The target is an aminoglycoside adenylyltransferase from the Patescibacteria group.

Target sequence: MTVNKYTRQLEDLALRIAKAAKESKKDYFIGGGLAIDFFYGQITRNHHDIDFHPILEDTVWWIEWFKSRGYKVTNRLDPKFPETWRVYNFEGEAIIDMWPLQQENGVLLINCEGKYVDAGRYWKETKLVDYKKVDIRIENPQRVLEQKTRHASQSQKYRRVDLHDFKLLGKEPK

Starting nanobody, numbered sequentially along the chain: QVQLQESGGGLVQPGGSLRLSCAASGTDFSSAVMGWYRQAPGKERELVASINSNGYPYYAESVEGRFTISRDNVKNTLYLQMNSLKPEDTAMYYCRDIWRNSWGQGTQVTVSS

The predicted pose of the binder on its target:
């Protein structure tokens, strides 16, 4: 499969985020399908965006980091999850889905309708992977697959890219 | 703890063939997702091929059609059959248990006239 230029842009930006976070001592992780490919050690398919999870207290720092590099950053205006953002490139594509999380004793929390609730994610389960000589922190691939299963249950259909990811990791979609 | 030992590397002429083996212990091999990776001097480590627990392979574009990954769940051994070898296949080849993120020490493959 030929990886398109857009997906290479996402790969490059994820590497730059990882480098910036290391230099500035910022905690974060990358989720979604890119996390699976980083864990696997190669981009195996095309992707639509980066699922980016910085620590909540660093949100303004990241917004300014993206803006200083020419990206447009907007609040998602999601009534359920008000502290969430999108990052757009110059072409107007939504390249990052940014969901900051509050860390409390290894548990990750998210603002849901004004109340911080368990996000179902845990800092201790994230993994640090070496990808193209860059240390990238990723969501646990098992948790990523579980999220794909929940999405399919709600939509009553697995996406072709999600079936690809299950096959790579030797798991069966349910 | 997983232990992985590669063998079968060596010097071969362009167009030649080699078969790499990786003996695994300390893991439930039959349920593992296994991969071959390679690293040439001055280059980043890259995936060559992987095989899931059901025997379904994945190949990097650069080796598809020339390399065949396989597994023997009785002998707990992973294989890579490399045909039509090219100078650009020269690298240290590593076996990996992907979920456990466990690596062998590698075996050198050199393709040169």
């Amino acid at each position: 499969m030929t990886v398109n230029k857009y997906t290479r842009q996402l790969e490059d930006l994820a590497l730059r985020i990882a480098k910036a976070a290391k230099e500035s001592k910022k905690d974060y992780f990358i989720g979604g399908g890119l996390a699976i490919d980083f864990f696997y050690g190669q981009i195996t398919r095309n992707h639509h965006d980066i699922d980016f999870h910085p620590i909540l207290e660093d949100t303004v720092w990241w917004i300014e980091w993206f803006k200083s590099r020419g990206y447009k950053v907007t609040n998602r205006l999601d009534p359920k999850f008000p502290e969430t953002w999108r990052v757009y490139n110059f072409e107007g594509e939504a390249i990052i889905d940014m969901w900051p999380l509050q860390q409390e004793n290894g548990v990750l929390l998210i603002n849901c309708e004004g109340k911080y609730v368990d996000a179902g994610r845990y800092w201790k389960e994230t993994k640090l992977v070496d990808y193209k000589k860059v240390d990238i922190r990723i969501e646990n691939p098992q948790r990523v697959l579980e999220q794909k299963t929940r999405h399919a249950s709600q939509s009553q259909k697995y996406r072709r890219v999600d079936l690809h990811d299950f096959k790579l990791l030797g798991k069966e979609p349910k | 703890q997983v232990q992985l030992q590669e063998s079968g590397g060596g010097l071969v002429q362009p167009g030649g063939s080699l078969r790499l083996s990786c003996a695994a212990s300390g893991t439930d091999f039959s349920s593992a997702v296994m991969g071959w990776y390679r690293q040439a001097p001055g280059k980043e480590r890259e995936l060559v091929a992987s095989i899931n627990s059901n025997g379904y392979p994945y190949y990097a574009e650069s080796v598809e059609g020339r390399f065949t990954i396989s597994r023997d769940n009785v002998k707990n051994t992973l294989y890579l059959q490399m045909n039509s070898l090219k100078p650009e296949d020269t690298a240290m080849y590593y076996c990996r248990d992907i979920w456990r993120n466990s690596w062998g020490q590698g075996t050198q493959v050199t393709v040169s006239s």

All structures and outcomes here are computed predictions, and none has been checked by experiment.

## Variant 1

What does Y56A/I98F, in the binder's CDR2 and CDR3, do to the starting design?

Result: Predicted affinity falls sharply. Originally, Y56 lies against target K167, and I98 against target F39 and Y40. The variant removes one ring and adds another, and has no reliable pose, so neither mutation can be singled out.

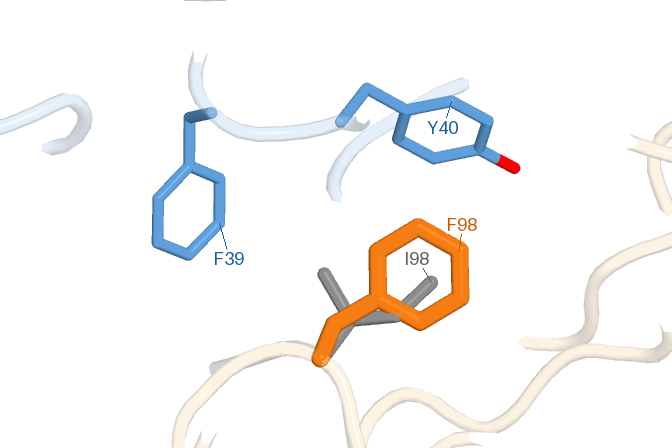
I98F beside target F39 and Y40, with the old side chain gray, the new one orange and target residues blue. Dashes in these pictures mark polar contacts in a single prediction; some don't hold up in repeat predictions, and the text doesn't count them.

## Variant 2

How does Y56Q, in CDR2, fare alone?

Result: This is a far poorer predicted binder, with no dependable placement on the target. Tyrosine offers a flat face to the long side chain of target K167, which flexible, polar glutamine probably cannot replace.

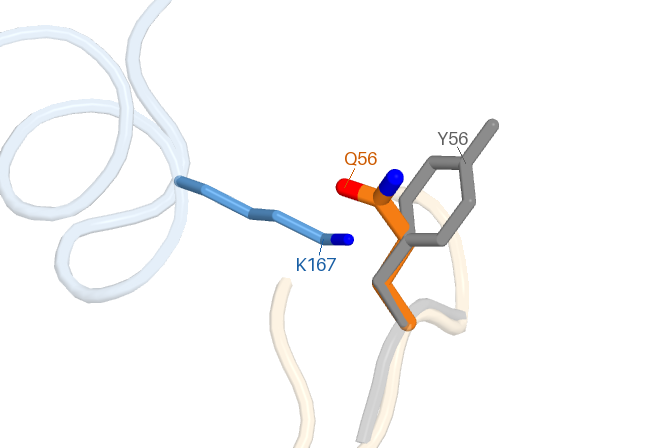
Y56Q near target K167, overlaid on the earlier design's pose.

## Variant 3

What follows from S53N, also in CDR2?

Result: Predicted affinity rises greatly, and this becomes the running best. Serine only grazes target G170, while asparagine settles against it and hydrogen-bonds to its backbone. Glycine leaves its backbone accessible, which likely suits the longer amide side chain. Binder Y58 also gains a hydrogen bond to the backbone of target T44.

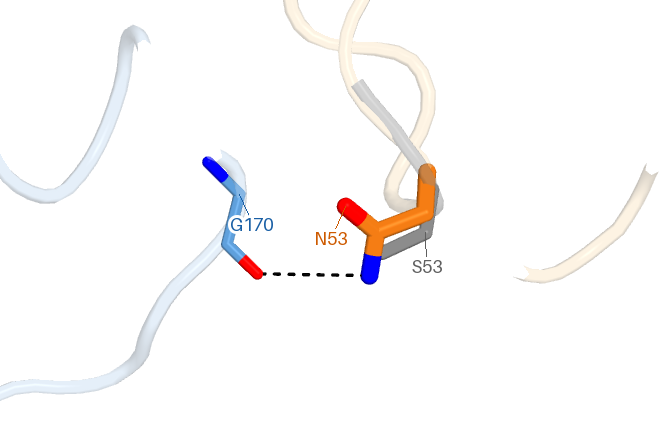
S53N beside target G170.

## Variant 4

How does CDR2 respond to S50T/N52H/N53V?

Result: The combination is predicted to be very harmful, and no credible pose emerges. All three original residues form hydrogen bonds with the target: S50 to Y40, N52 to the K167 backbone and N53 to the G170 backbone. Valine's side chain cannot do this, and threonine and histidine change the geometry, but their individual effects are unknown.

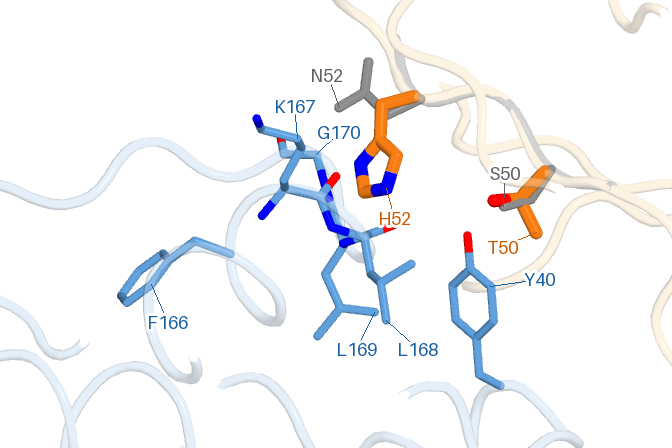
N52H and S50T near target Y40 and F166 through G170, overlaid on the earlier pose.

## Variant 5

What happens with V33L/S50I/Y58T, spanning CDR1 and CDR2?

Result: Predicted affinity drops steeply. Position 33 trades target L169 for Y40, and I50 touches Y40 without serine's hydrogen bond. T58 hydrogen-bonds to Y40 but gives up tyrosine's contacts with target T44, H164 and L168. The binder moves, and its framework residues Y37 and L47 lose their hold on Y40, while its E44 leaves target K132. Gathering side chains around Y40 apparently does not compensate.

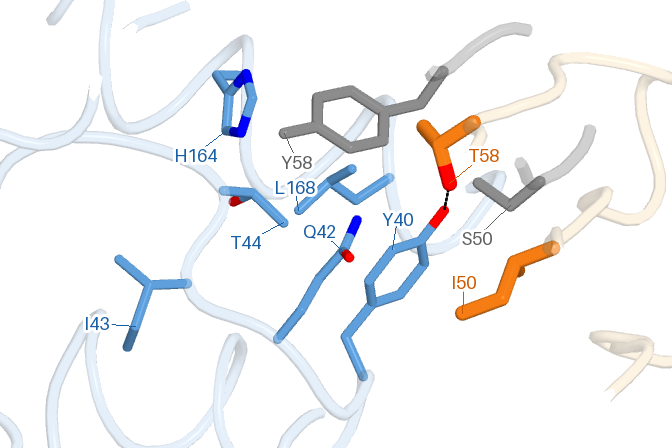
Y58T and S50I among target Y40, Q42, T44, H164 and L168.

## Variant 6

What is the effect of Y58F/N101S, in CDR2 and CDR3?

Result: The pair is predicted to be helpful and joins S53N in the running best. F58 loses the hydrogen bond to target T44 but keeps its ring against T44, H164 and L168, suggesting that the ring matters more than the hydroxyl. S101 brushes target F39, where asparagine had no lasting contact. Either mutation could supply the gain.

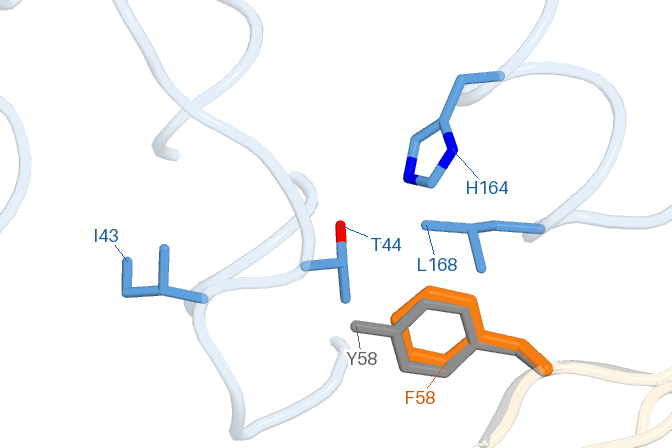
Y58F beside target I43, T44, H164 and L168.

## Variant 7

Where does N52S/Y56S/S101D, across the same two loops, lead?

Result: It gives a much poorer predicted binder. S52 loses the hydrogen bond to the target's K167 backbone and only skims K167 and G170. S56 still meets K167, though without a ring, and D101 leaves target F39. Binder N53 also loses its bond to G170, so a loosened CDR2 is a plausible cause.

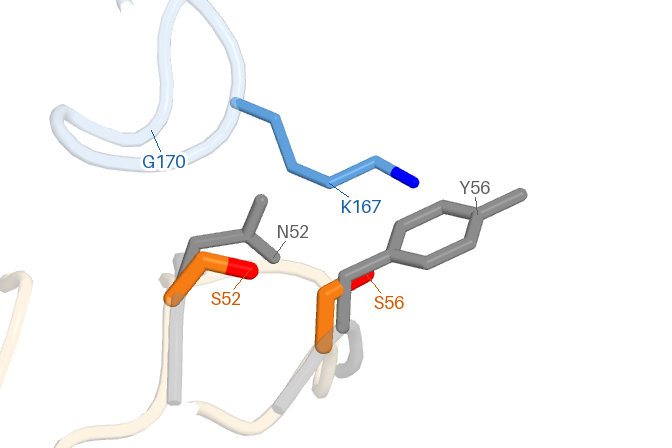
N52S and Y56S beside target K167 and G170.

## Variant 8

How does V33L/S50L/I98V, with one mutation in each CDR, compare?

Result: Predicted affinity falls a long way, and the binder cannot be placed with confidence. In the running best, V33 touches target L169, while S50 and I98 meet target Y40. Leucine adds bulk at 33 and 50 and removes serine's hydroxyl, and valine shortens 98. Any of these could spoil the fit.

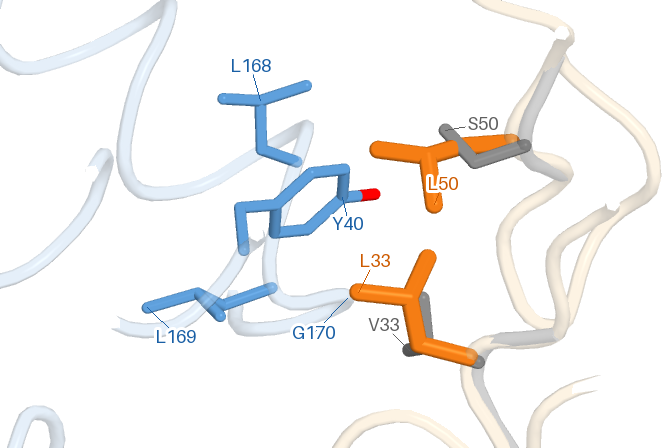
V33L and S50L near target Y40, L168, L169 and G170, overlaid on the earlier pose.

## Variant 9

What comes of N52S/F58L/I98V, in CDR2 and CDR3?

Result: These mutations together are predicted to be strongly harmful. S52 again lacks the bond to target K167. L58 retains target T44 but loses H164 and L168, while V98 still reaches target Y40. The visible losses lie in CDR2, though valine may contribute too.

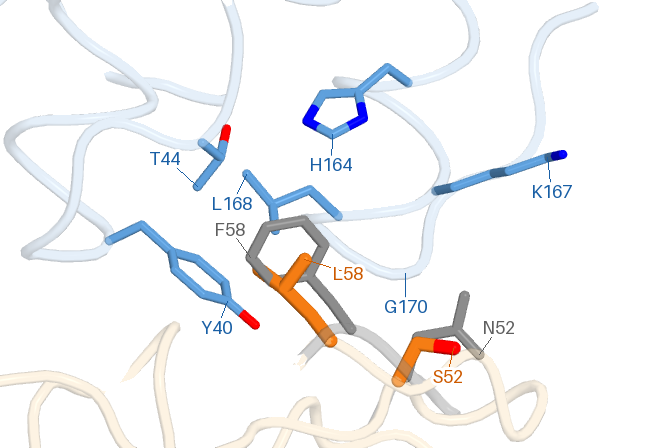
F58L and N52S among target Y40, T44, H164, K167, L168 and G170.

## Variant 10

What does V33L, in CDR1, do by itself?

Result: Predicted affinity falls heavily. Leucine touches target L169 as valine does, but binder N53 loses both its hydrogen bond and its packing with target G170. The larger side chain probably nudges the neighboring CDR2 away. This mutation may also account for some of the loss in variants 5 and 8.

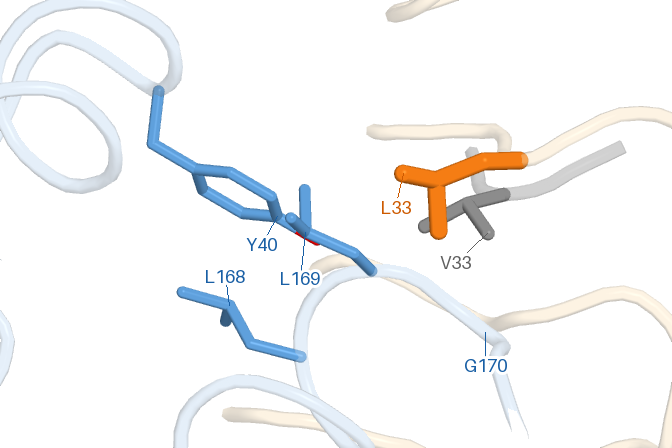
V33L beside target Y40, L168, L169 and G170.

## Variant 11

How does the binder take V33Y/N52L/W99Q, again across all three CDRs?

Result: The variant is a far poorer predicted binder and has no trustworthy pose. W99 normally contacts target F39, P141, Q142, L169 and K171 and hydrogen-bonds to the L169 backbone, a spread that glutamine is unlikely to cover. However, Y33 also enlarges a sensitive position, and L52 lacks the amide that bonds to target K167, so the cause is unresolved.

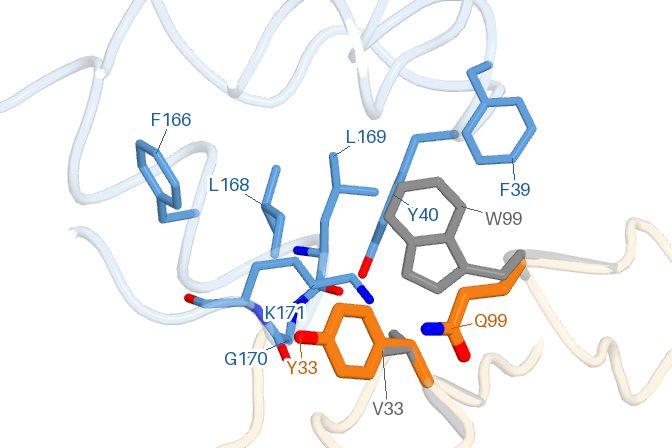
W99Q and V33Y near target F39, Y40 and L168 through K171, overlaid on the earlier pose.

## Variant 12

What does Y56W/P57E/R100S, in CDR2 and CDR3, bring?

Result: Predicted affinity rises, and all three mutations enter the running best. W56 keeps tyrosine's contact with target K167 and extends to L168. Positions 57 and 100 make no sustained target contact before or after. The broader ring is a plausible explanation, but the other mutations could act through loop shape or charge.

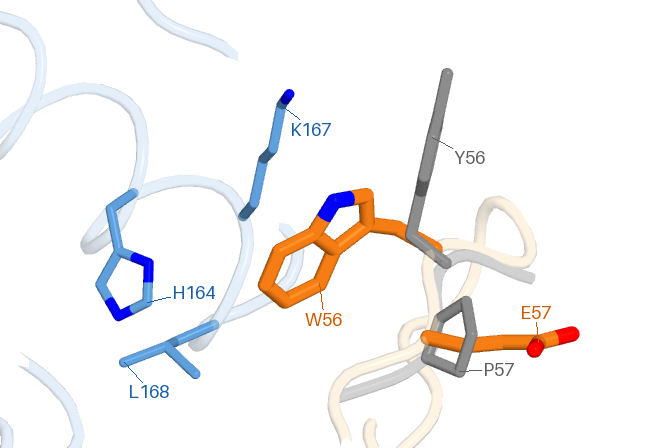
Y56W and P57E near target H164, K167 and L168.

## Variant 13

What if that position then changes by W56D?

Result: The mutation is predicted to be harmful. Aspartate loses target L168 and hardly reaches K167. Binder F58 picks up K167 but leaves target T44, and binder I98 leaves target F39. Although aspartate's charge complements lysine, this site appears to prefer an aromatic surface, in keeping with Y56Q.

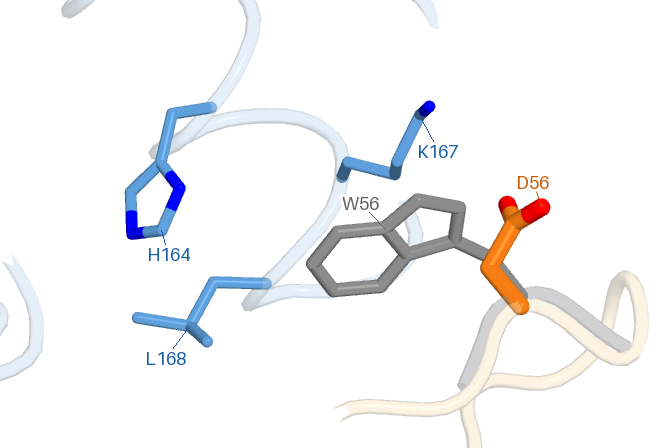
W56D beside target H164, K167 and L168.

## Variant 14

How does I98W, in CDR3, perform?

Result: Predicted affinity plunges, and no convincing pose remains. Isoleucine nestles against target F39 and Y40, where tryptophan is probably too bulky. The phenylalanine in variant 1 may face the same difficulty.

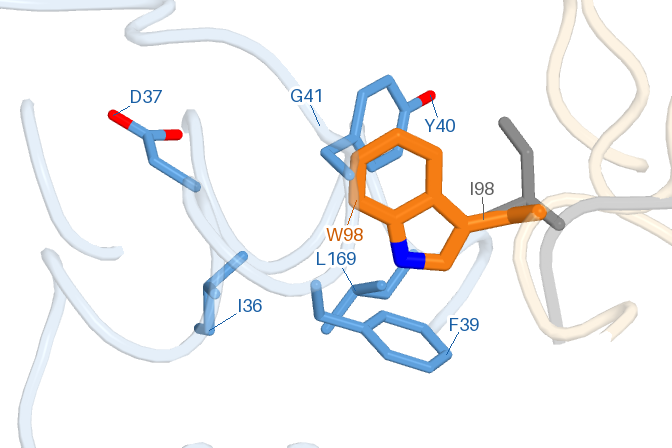
I98W near target F39, Y40 and L169, overlaid on the earlier pose.

## Variant 15

What about S101Q, further along CDR3?

Result: It is predicted to be harmless but no real help, so the running best keeps serine. Glutamine turns a glancing contact with target F39 into closer packing and a hydrogen bond to its backbone. These added contacts do not explain the unchanged outcome.

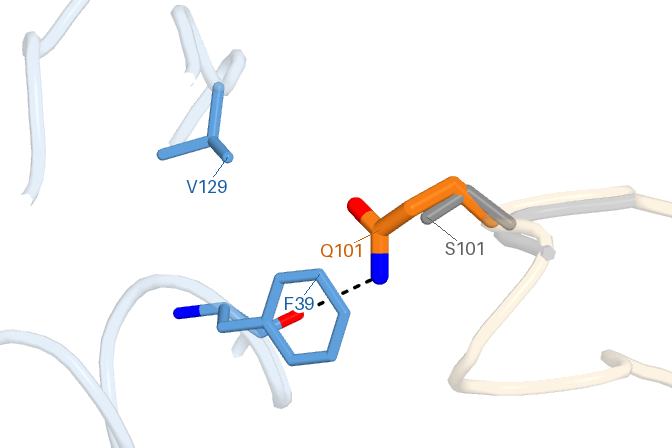
S101Q beside target F39 and V129.

## Variant 16

And I98T, in the same loop?

Result: This is a much poorer predicted binder. Threonine still touches target F39 and Y40, while binder V33 gains Y40 and binder F58 loses target L168. A smaller, polar side chain likely suits those aromatic rings poorly. Together with I98W, this suggests that both size and nonpolar character matter here.

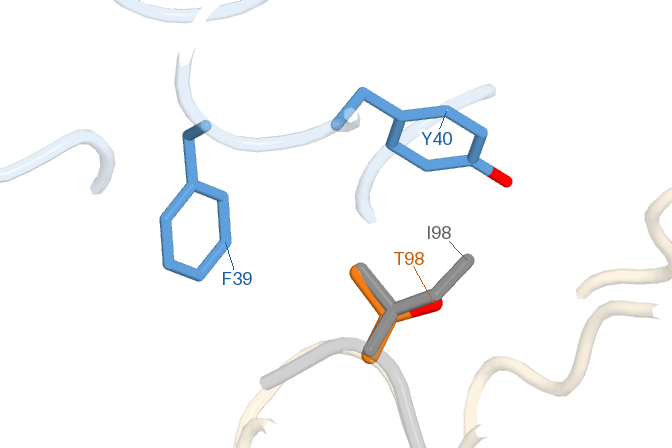
I98T beside target F39 and Y40.

## Variant 17

What is the outcome of N54A/R96L, in CDR2 and CDR3?

Result: Predicted affinity falls markedly. N54 hydrogen-bonds to target E172, and R96 to the backbone of target F39 and Y40, whereas neither nonpolar replacement keeps a steady contact. The binder repositions, separating its V33 from target L169 and its F58 from target L168, and breaking N53's bond to G170. Either lost polar anchor could be responsible.

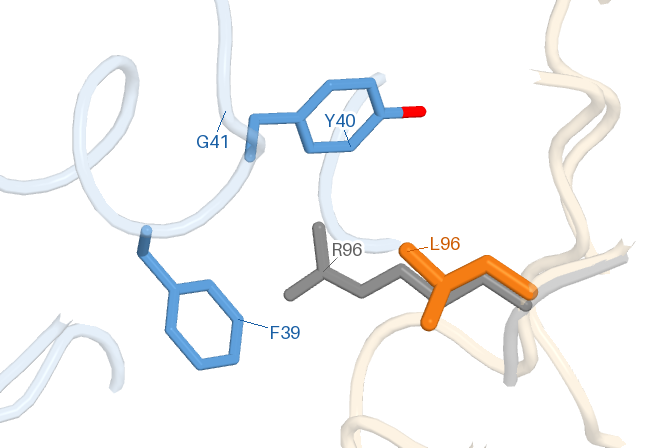
R96L beside target F39, Y40 and G41.

## What the target wants

The overall best is variant 12, which carries S53N/Y56W/P57E/Y58F/R100S/N101S relative to the start. It is a far better predicted binder, with a confidently modelled interface.

Final sequence: QVQLQESGGGLVQPGGSLRLSCAASGTDFSSAVMGWYRQAPGKERELVASINNNGWEFYAESVEGRFTISRDNVKNTLYLQMNSLKPEDTAMYYCRDIWSSSWGQGTQVTVSS

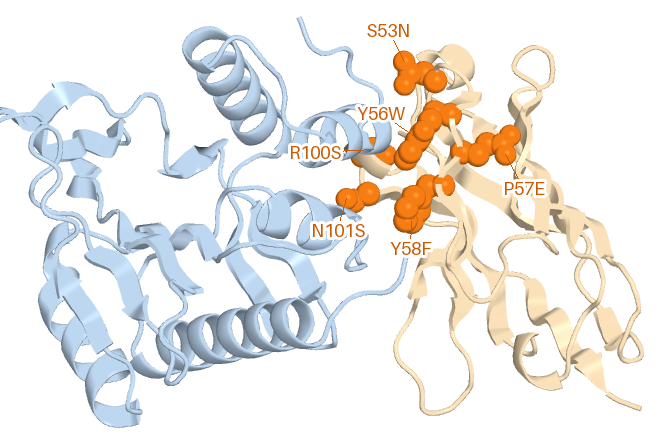
The final complex, with the target pale blue, the binder pale orange and side chains that differ from the start as orange spheres.

The predictions favor a binder that holds two target patches, F39 and Y40 on one side and K167 through G170 on the other. At the first, they favor nonpolar, medium-sized I98, with hydrogen bonds from R96, S50 and framework Y37, and packing from framework L47. Binder W99 bridges the patches. Of these positions, only 98 is tested alone.

At the second patch, the predictions favor compact V33 against target L169 and aromatic rings at binder positions 56 and 58. They also favor asparagines at 52 and 53 that bond to the target's backbone, with N54 reaching target E172. S53N is the clearest single gain, while position 101 accepts serine or glutamine about equally.

The predictions argue against extra bulk at 33, a bulky or polar residue at 98, a nonaromatic polar residue at 56, and combinations that strip away the binder's hydrogen-bonding side chains around either patch.